Researcher: A tryptophan in a loop marks this site on an Actinomycetes nitroreductase, near helical stretches rich in alanine and glycine.

The target sequence is: MTPPPEPQPDLLALLRSVRATRWFTDDAVTEAEIAAIVEAARWTGSARNRQPWRLLIATDAAVRARLGGLGAYAGHLAAAPVVVALAVDRDLGGADASFDEGRLCQTIVLAAHALGLGSCPATIFPEDNVRAAADLLGVGPPWRVEHAIALGRPAPRPPRVTAVPTGRRAADEFAGPPRPTP

The starting minibinder, 73 residues long, is: MTVELLTEDDPALLRRVAPYVIDAYLKFRRGEAEEVTYRDGDDEIIVEAVGGSTRSTWVAVTLRGKAYIFRVR

Structure prediction before any mutation:
């Protein structure tokens, strides 16, 4: 059993401790918490500062359930009290749009974690579902909704057997100097 | 215990699939699995626990490549 971190964890400890959460209490996420996450996300950097994105905040249970049906691994969106959908303008963002979206997503995940909230990203796919998500959320071209984030207060998850690998590759396998051509 | 289909209004689908959802839910609650596969005629029905709270479990059912969300409470 690993003891909990110190009461005042440093930023690097925060980065190392974030984990996906798919089990939430019934408690609401406050407007102040949502606003803090949105403000943190608003400052995410993007290529040429294009900011090719909007956040769509869904709290309605029917909307969350519909989004949860729009990807093989998106069902946890239905269980969360808040879903933050990422609308991306692929025309404006160009070749960098997917990278920029990833930066935005991770900023939201870390901001939630900093507030003691849990989150879990989801992918919306295939193309018909991406179109359905945009329609459901009331956005049209050039906006696409390919990802959304479940957000809420973490609850203990049920005991389970899982086949999903855990841990991380060794540090020297993960990072090192380049191997220049002689 | 109630089983609600949330992604659409389809009573026939609910009646067809609810027994599998209930059977899988009991296995999920006991920690025996997170996903269970069933045969229903020529169809494969995959039932997966996808999230929940203290009072509710959210279950995804995949049938013919389409996902349906159920709430069990």
């Amino acid at each position: 059993m690993t003891p909990p971190p110190e009461p005042q964890p440093d930023l690097l400890a925060l980065l190392r401790s974030v984990r996906a959460t798919r089990w939430f209490t019934d408690d609401a996420v406050t407007e102040a918490e949502i606003a803090a996450i949105v403000e943190a996300a608003r400052w995410t950097g993007s290529a040429r500062n294009r900011q090719p994105w909007r956040l769509l905040i869904a709290t309605d249970a029917a909307v969350r359930a519909r989004l949860g049906g729009l990807g093989a691994y998106a069902g946890h969106l239905a269980a969360a009290p808040v879903v933050v959908a990422l609308a991306v303008d692929r025309d404006l963002g160009g070749a960098d749009a997917s990278f920029d979206e990833g930066r935005l997503c991770q900023t939201i995940v870390l901001a939630a974690h900093a507030l003691g909230l849990g989150s879990c990203p989801a992918t919306i796919f295939p193309e018909d579902n991406v179109r359905a998500a945009a329609d459901l959320l009331g956005v049209g071209p050039p906006w696409r909704v390919e990802h959304a984030i479940a957000l809420g207060r973490p609850a203990p998850r049920p005991p389970r057997v899982t086949a999903v690998p855990t841990g991380r590759r060794a540090a020297d396998e993960f990072a090192g100097p380049p191997r220049p051509t002689p | 215990m109630t089983v609600e289909l949330l992604t659409e209004d389809d009573p026939a689908l609910l009646r067809r699939v609810a027994p599998y959802v209930i059977d899988a839910y009991l296995k999920f609650r006991r920690g025996e699995a997170e996903e269970v596969t069933y045969r229903d005629g020529d169809d494969e029905i995959i039932v997966e626990a996808v999230g929940g709270s203290t009072r509710s479990t959210w279950v995804a059912v995949t049938l013919r490549g389409k996902a349906y969300i159920f709430r069990v409470r």

How are its variants judged?

Modeller: Every structure is predicted, and every verdict on binding is computed from the modelled interface rather than measured. Each trial makes one swap in the best binder so far, the parent sequence, and is compared with it.

Researcher: The first trial puts proline in place of Gly31, a binder loop residue that grazes the target's Pro159, Arg160 and Val161. Is this a worse binder?

Modeller: No, it is predicted to bind about the same. A backbone hydrogen bond to target Val161 appears without a clear benefit, so glycine stays.

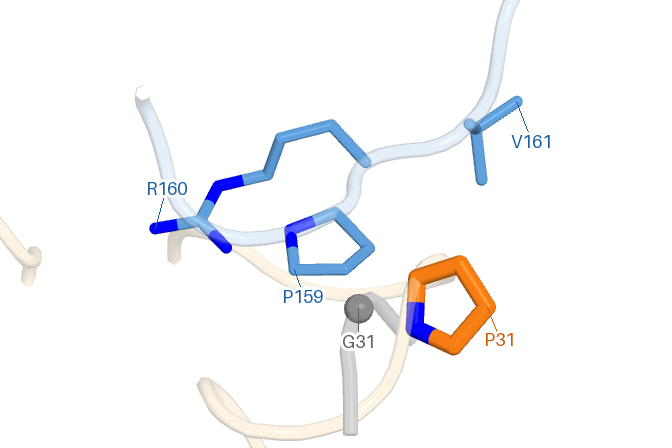
Proline (orange) in place of Gly31 (gray), with target Pro159, Arg160 and Val161 in blue. Dashes in these pictures mark polar contacts in a single prediction; the description keeps to bonds found in a majority of the models.

Researcher: Is tyrosine in place of Ala67 bad news? The alanine, on the binder's fifth strand, rests against target Gly69.

Modeller: No, the prediction is good news. Tyrosine covers target Gly69, Gly71 and Ala72. Such small residues leave the backbone exposed, probably offering a surface that a flat ring can lie on. Tyr67 joins the parent sequence.

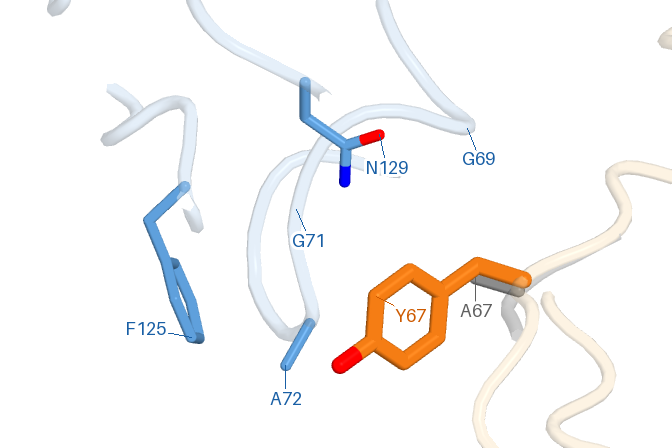
Tyrosine in place of Ala67, with target Gly69, Gly71, Ala72, Phe125 and Asn129.

Researcher: On the binder's fourth strand, Trp58 lies against target Ala78 and Ala79 and hydrogen-bonds to the Ala78 backbone. Should leucine in place of Trp58 bind worse?

Modeller: No, it is expected to roughly match the parent sequence. Leucine loses the hydrogen bond but meets both alanines, suggesting that nonpolar contact matters more here. The swap is not kept.

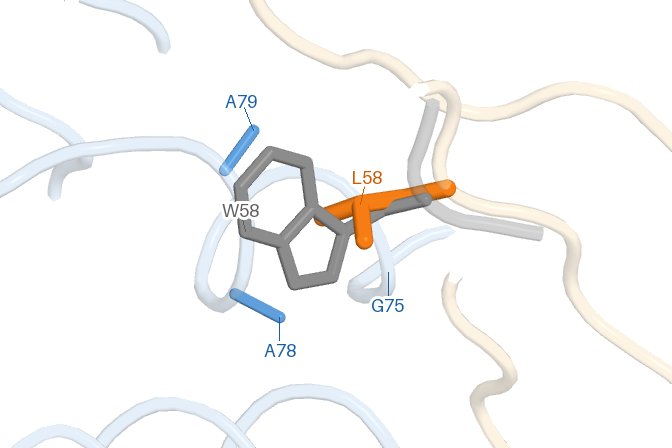
Leucine in place of Trp58, with target Gly75, Ala78 and Ala79.

Researcher: Say we put leucine in place of Thr7, a binder loop residue that brushes target Ala65, Arg66 and Gly69. Gain, loss or no real change?

Modeller: A predicted loss, so threonine stays. The variant cannot be placed reliably on the target, leaving no contacts to explain the result.

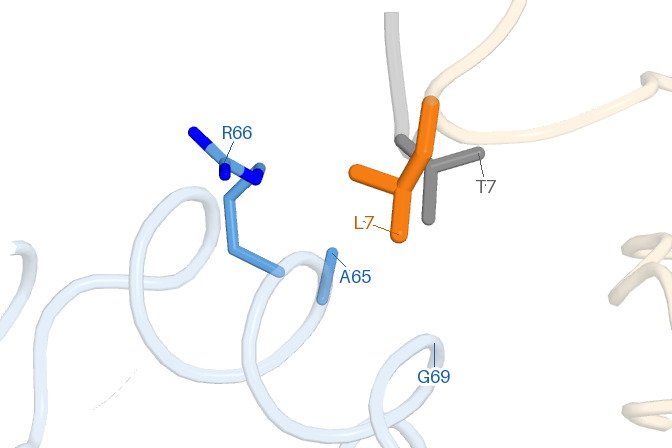
Leucine in place of Thr7, with target Ala65, Arg66 and Gly69.

Researcher: The binder's loop residue Arg55 only skims target Asp26 in this parent's model. Is binding worse with lysine in place of Arg55?

Modeller: No, computed binding is about the same. Lysine keeps the positive charge and the faint contact, which may be why. Arginine remains.

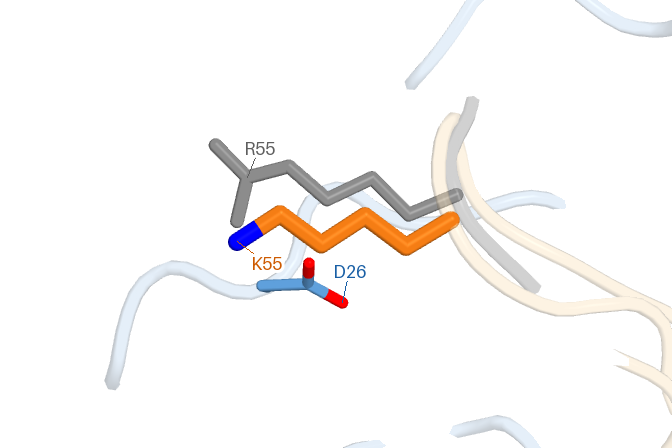
Lysine in place of Arg55, with target Asp26.

Researcher: Gly51, on the binder's third strand, lightly touches target Arg22, Trp23 and Ala79. Is lysine in place of Gly51 bad news?

Modeller: Yes, predicted binding is far worse, and glycine stays. No trustworthy bound arrangement emerges, so the cause is uncertain. A long side chain may not fit where the strand approaches the target, and it would bring positive charge near target arginines.

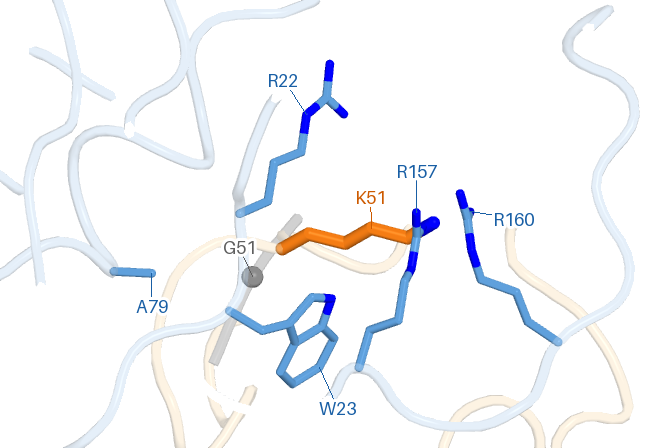
Lysine in place of Gly51, laid onto the parent's pose, with target Arg22, Trp23, Ala79, Arg157 and Arg160.

Researcher: In a binder loop, Glu34 leans on target Arg160 and forms a salt bridge with it. Should isoleucine in place of Glu34 bind worse?

Modeller: No, the prediction puts it about level with the parent sequence. Isoleucine still lies against that arginine, so the charge pairing seems to add little, as is common where water competes for the charges. Glutamate is retained.

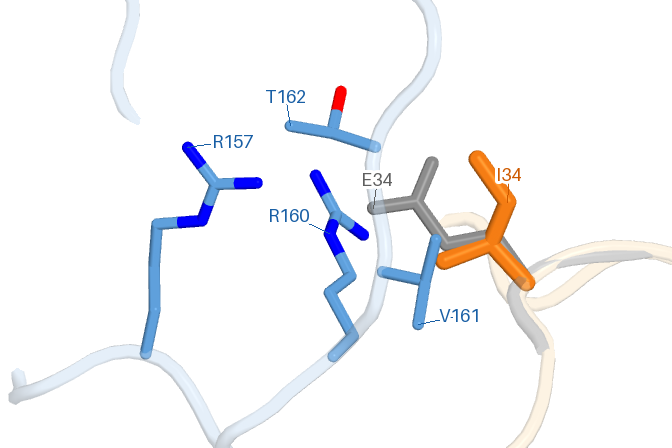
Isoleucine in place of Glu34, with target Arg157, Arg160, Val161 and Thr162.

Researcher: Suppose we put tryptophan in place of Thr7, again at that glancing contact with target Ala65, Arg66 and Gly69. Gain, loss or no real change?

Modeller: A computed loss, with no dependable placement of the binder. Leucine and tryptophan are both larger and greasier than threonine, so this loop may prefer something small and polar. Thr7 stays.

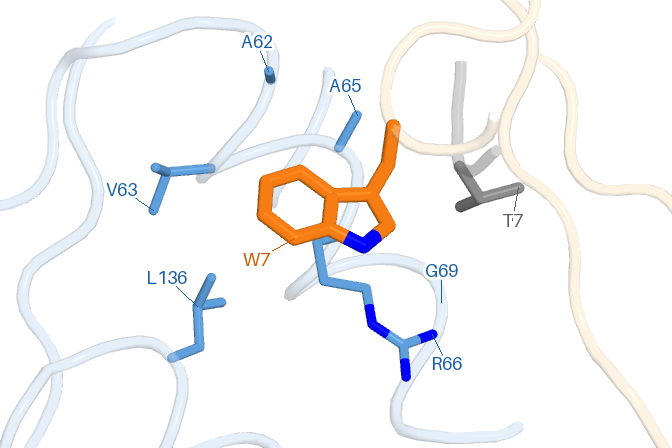
Tryptophan in place of Thr7, with target residues including Ala65, Arg66 and Gly69.

Researcher: Ile69, on the binder's fifth strand, sits against target Gly68. Is the binder worse with leucine in place of Ile69?

Modeller: Yes, it is predicted to bind worse, so isoleucine stays. Leucine also meets target Gly68, so the contacts don't explain the difference. Isoleucine branches closer to the backbone, which tends to suit strands and may matter here.

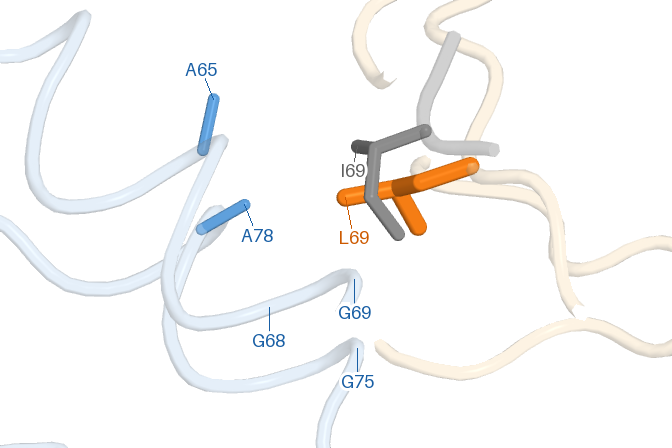
Leucine in place of Ile69, with target Ala65, Gly68, Gly69, Gly75 and Ala78.

Researcher: Is phenylalanine in place of Trp58 bad news? The tryptophan still has its contacts with target Ala78 and Ala79 and its hydrogen bond to the Ala78 backbone.

Modeller: No, it is very good news: modelled binding is far better. Phenylalanine presses on both alanines without the hydrogen bond. Since leucine only matches tryptophan, a compact, flat ring probably fits this patch better than either a branched chain or a bulkier double ring. Phe58 enters the parent sequence alongside Tyr67.

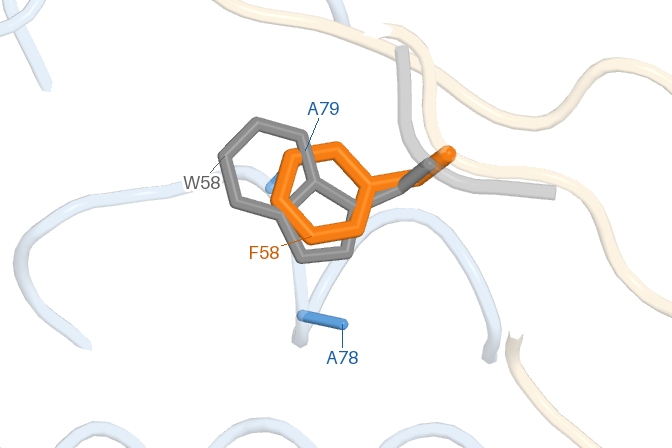
Phenylalanine in place of Trp58, with target Ala78 and Ala79.

Researcher: With that ring resting on target Ala78 and Ala79, should serine in place of Phe58 bind worse?

Modeller: Yes, it is expected to fall below the parent sequence. Serine hardly reaches the alanines and is probably too small and polar to cover their methyl groups. Phenylalanine stays.

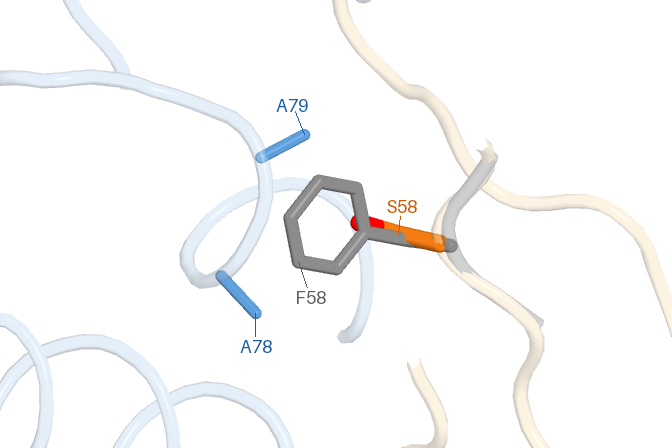
Serine in place of Phe58, with target Ala78 and Ala79.

Researcher: Say we put threonine in place of Ser53, which hydrogen-bonds to target Asp26 from the binder's third strand. Gain, loss or no real change?

Modeller: A predicted gain. The hydrogen bond persists, although binder Glu34 loses a contact with target Thr162. The contacts offer no clear reason, but threonine's branched side chain may steady the strand while still presenting a hydroxyl. Thr53 is carried forward.

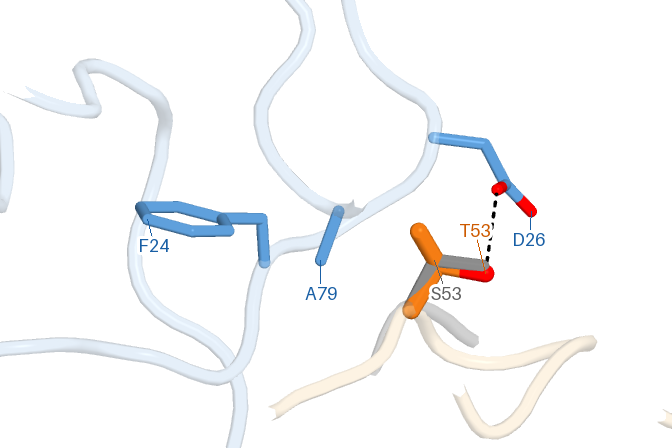
Threonine in place of Ser53, with target Phe24, Asp26 and Ala79.

Researcher: Next door, the binder's loop residue Thr54 makes a backbone-to-backbone hydrogen bond with target Phe24 and also bonds to Asp26. Is binding worse with isoleucine in place of Thr54?

Modeller: No, it is computed to be about the same. The backbone bond survives and isoleucine settles against target Thr25, but neither it nor binder Thr53 now bonds to Asp26. New packing may offset the lost polar contacts. Threonine remains.

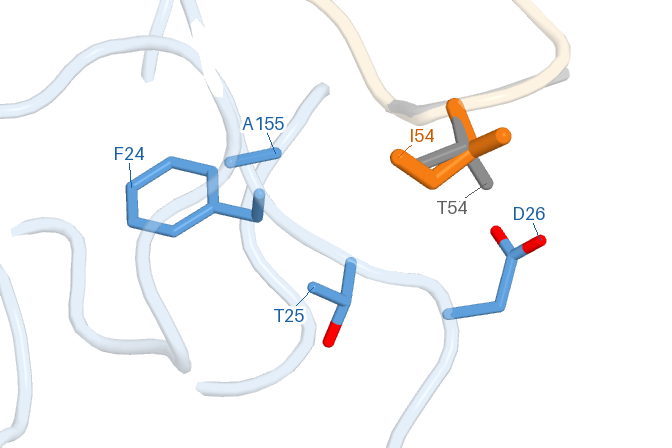
Isoleucine in place of Thr54, with target Phe24, Thr25, Asp26 and Ala155.

Researcher: The binder's Tyr67 spans target Gly69, Gly71 and Ala72. Is glutamate in place of Tyr67 bad news?

Modeller: Yes, the predicted loss is large. Glutamate makes only faint contact with those residues. It probably gives up the ring's coverage while bringing a charge to a patch with no opposite charge to pair with. Tyrosine stays.

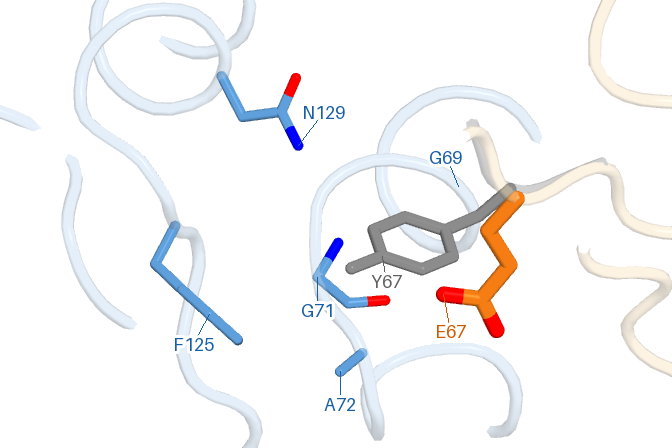
Glutamate in place of Tyr67, with target Gly69, Gly71, Ala72, Phe125 and Asn129.

Researcher: In the current parent's model, binder Arg55 lies against target Asp26 and forms a salt bridge with it. Should asparagine in place of Arg55 bind worse?

Modeller: No, expected binding is about the same. Asparagine hydrogen-bonds to Asp26, while binder Thr54 loses its own bond to that residue. Taken with lysine, this suggests that several polar side chains serve here, charged or not. The parent sequence is unchanged.

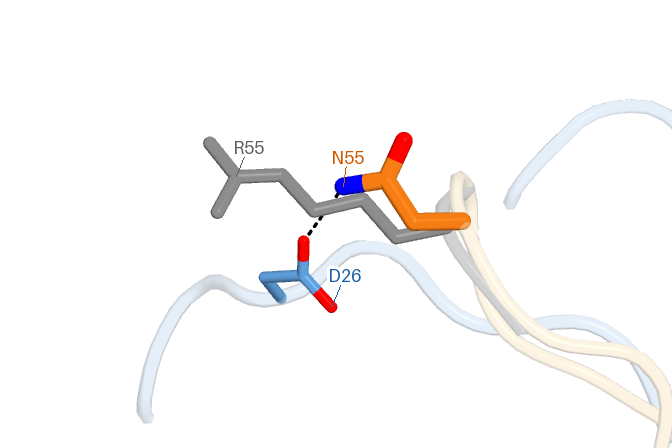
Asparagine in place of Arg55, with target Asp26.

Researcher: Which design ranks best overall?

Modeller: The one combining Thr53, Phe58 and Tyr67. It is predicted to bind far better than the starting design, and its interface is modelled with confidence.

Its sequence is: MTVELLTEDDPALLRRVAPYVIDAYLKFRRGEAEEVTYRDGDDEIIVEAVGGTTRSTFVAVTLRGKYYIFRVR

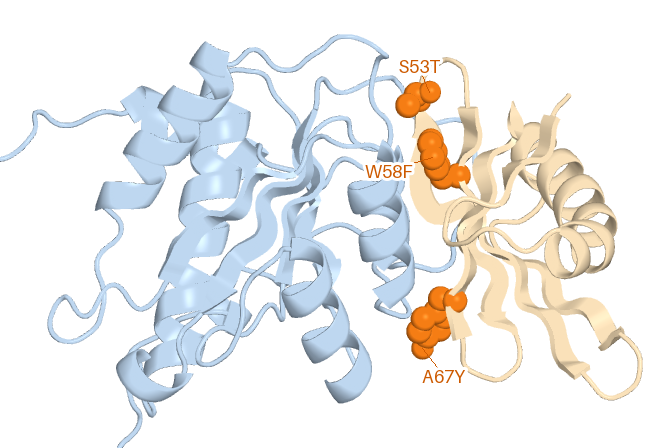
The whole final complex, with the target pale blue, the binder pale orange and side chains that differ from the start as orange spheres.

Researcher: So what does this target want from a binder?

Modeller: The predictions favor flat rings over the target's small residues: phenylalanine at binder position 58 on Ala78 and Ala79, and tyrosine at 67 across Gly69, Gly71 and Ala72. At binder position 69, against target Gly68 and Gly69, they prefer isoleucine to leucine.

The polar side of the modelled interface joins backbone to backbone, with binder Gly52 bonding to target Arg22 and Phe24, and binder Thr54 to Phe24. Threonine is favored at 53, bonding to target Asp26. The binder's Leu6, Val50 and Thr57 meet target Ala65, Gly75 and Trp23 respectively, though no trial tests them or Gly52.

Binder positions 31, 34, 54 and 55 tolerate the swaps tried, even those that remove a salt bridge. The predictions argue against bulky nonpolar residues at 7, serine at 58 and, most strongly, glutamate at 67 or lysine in place of Gly51.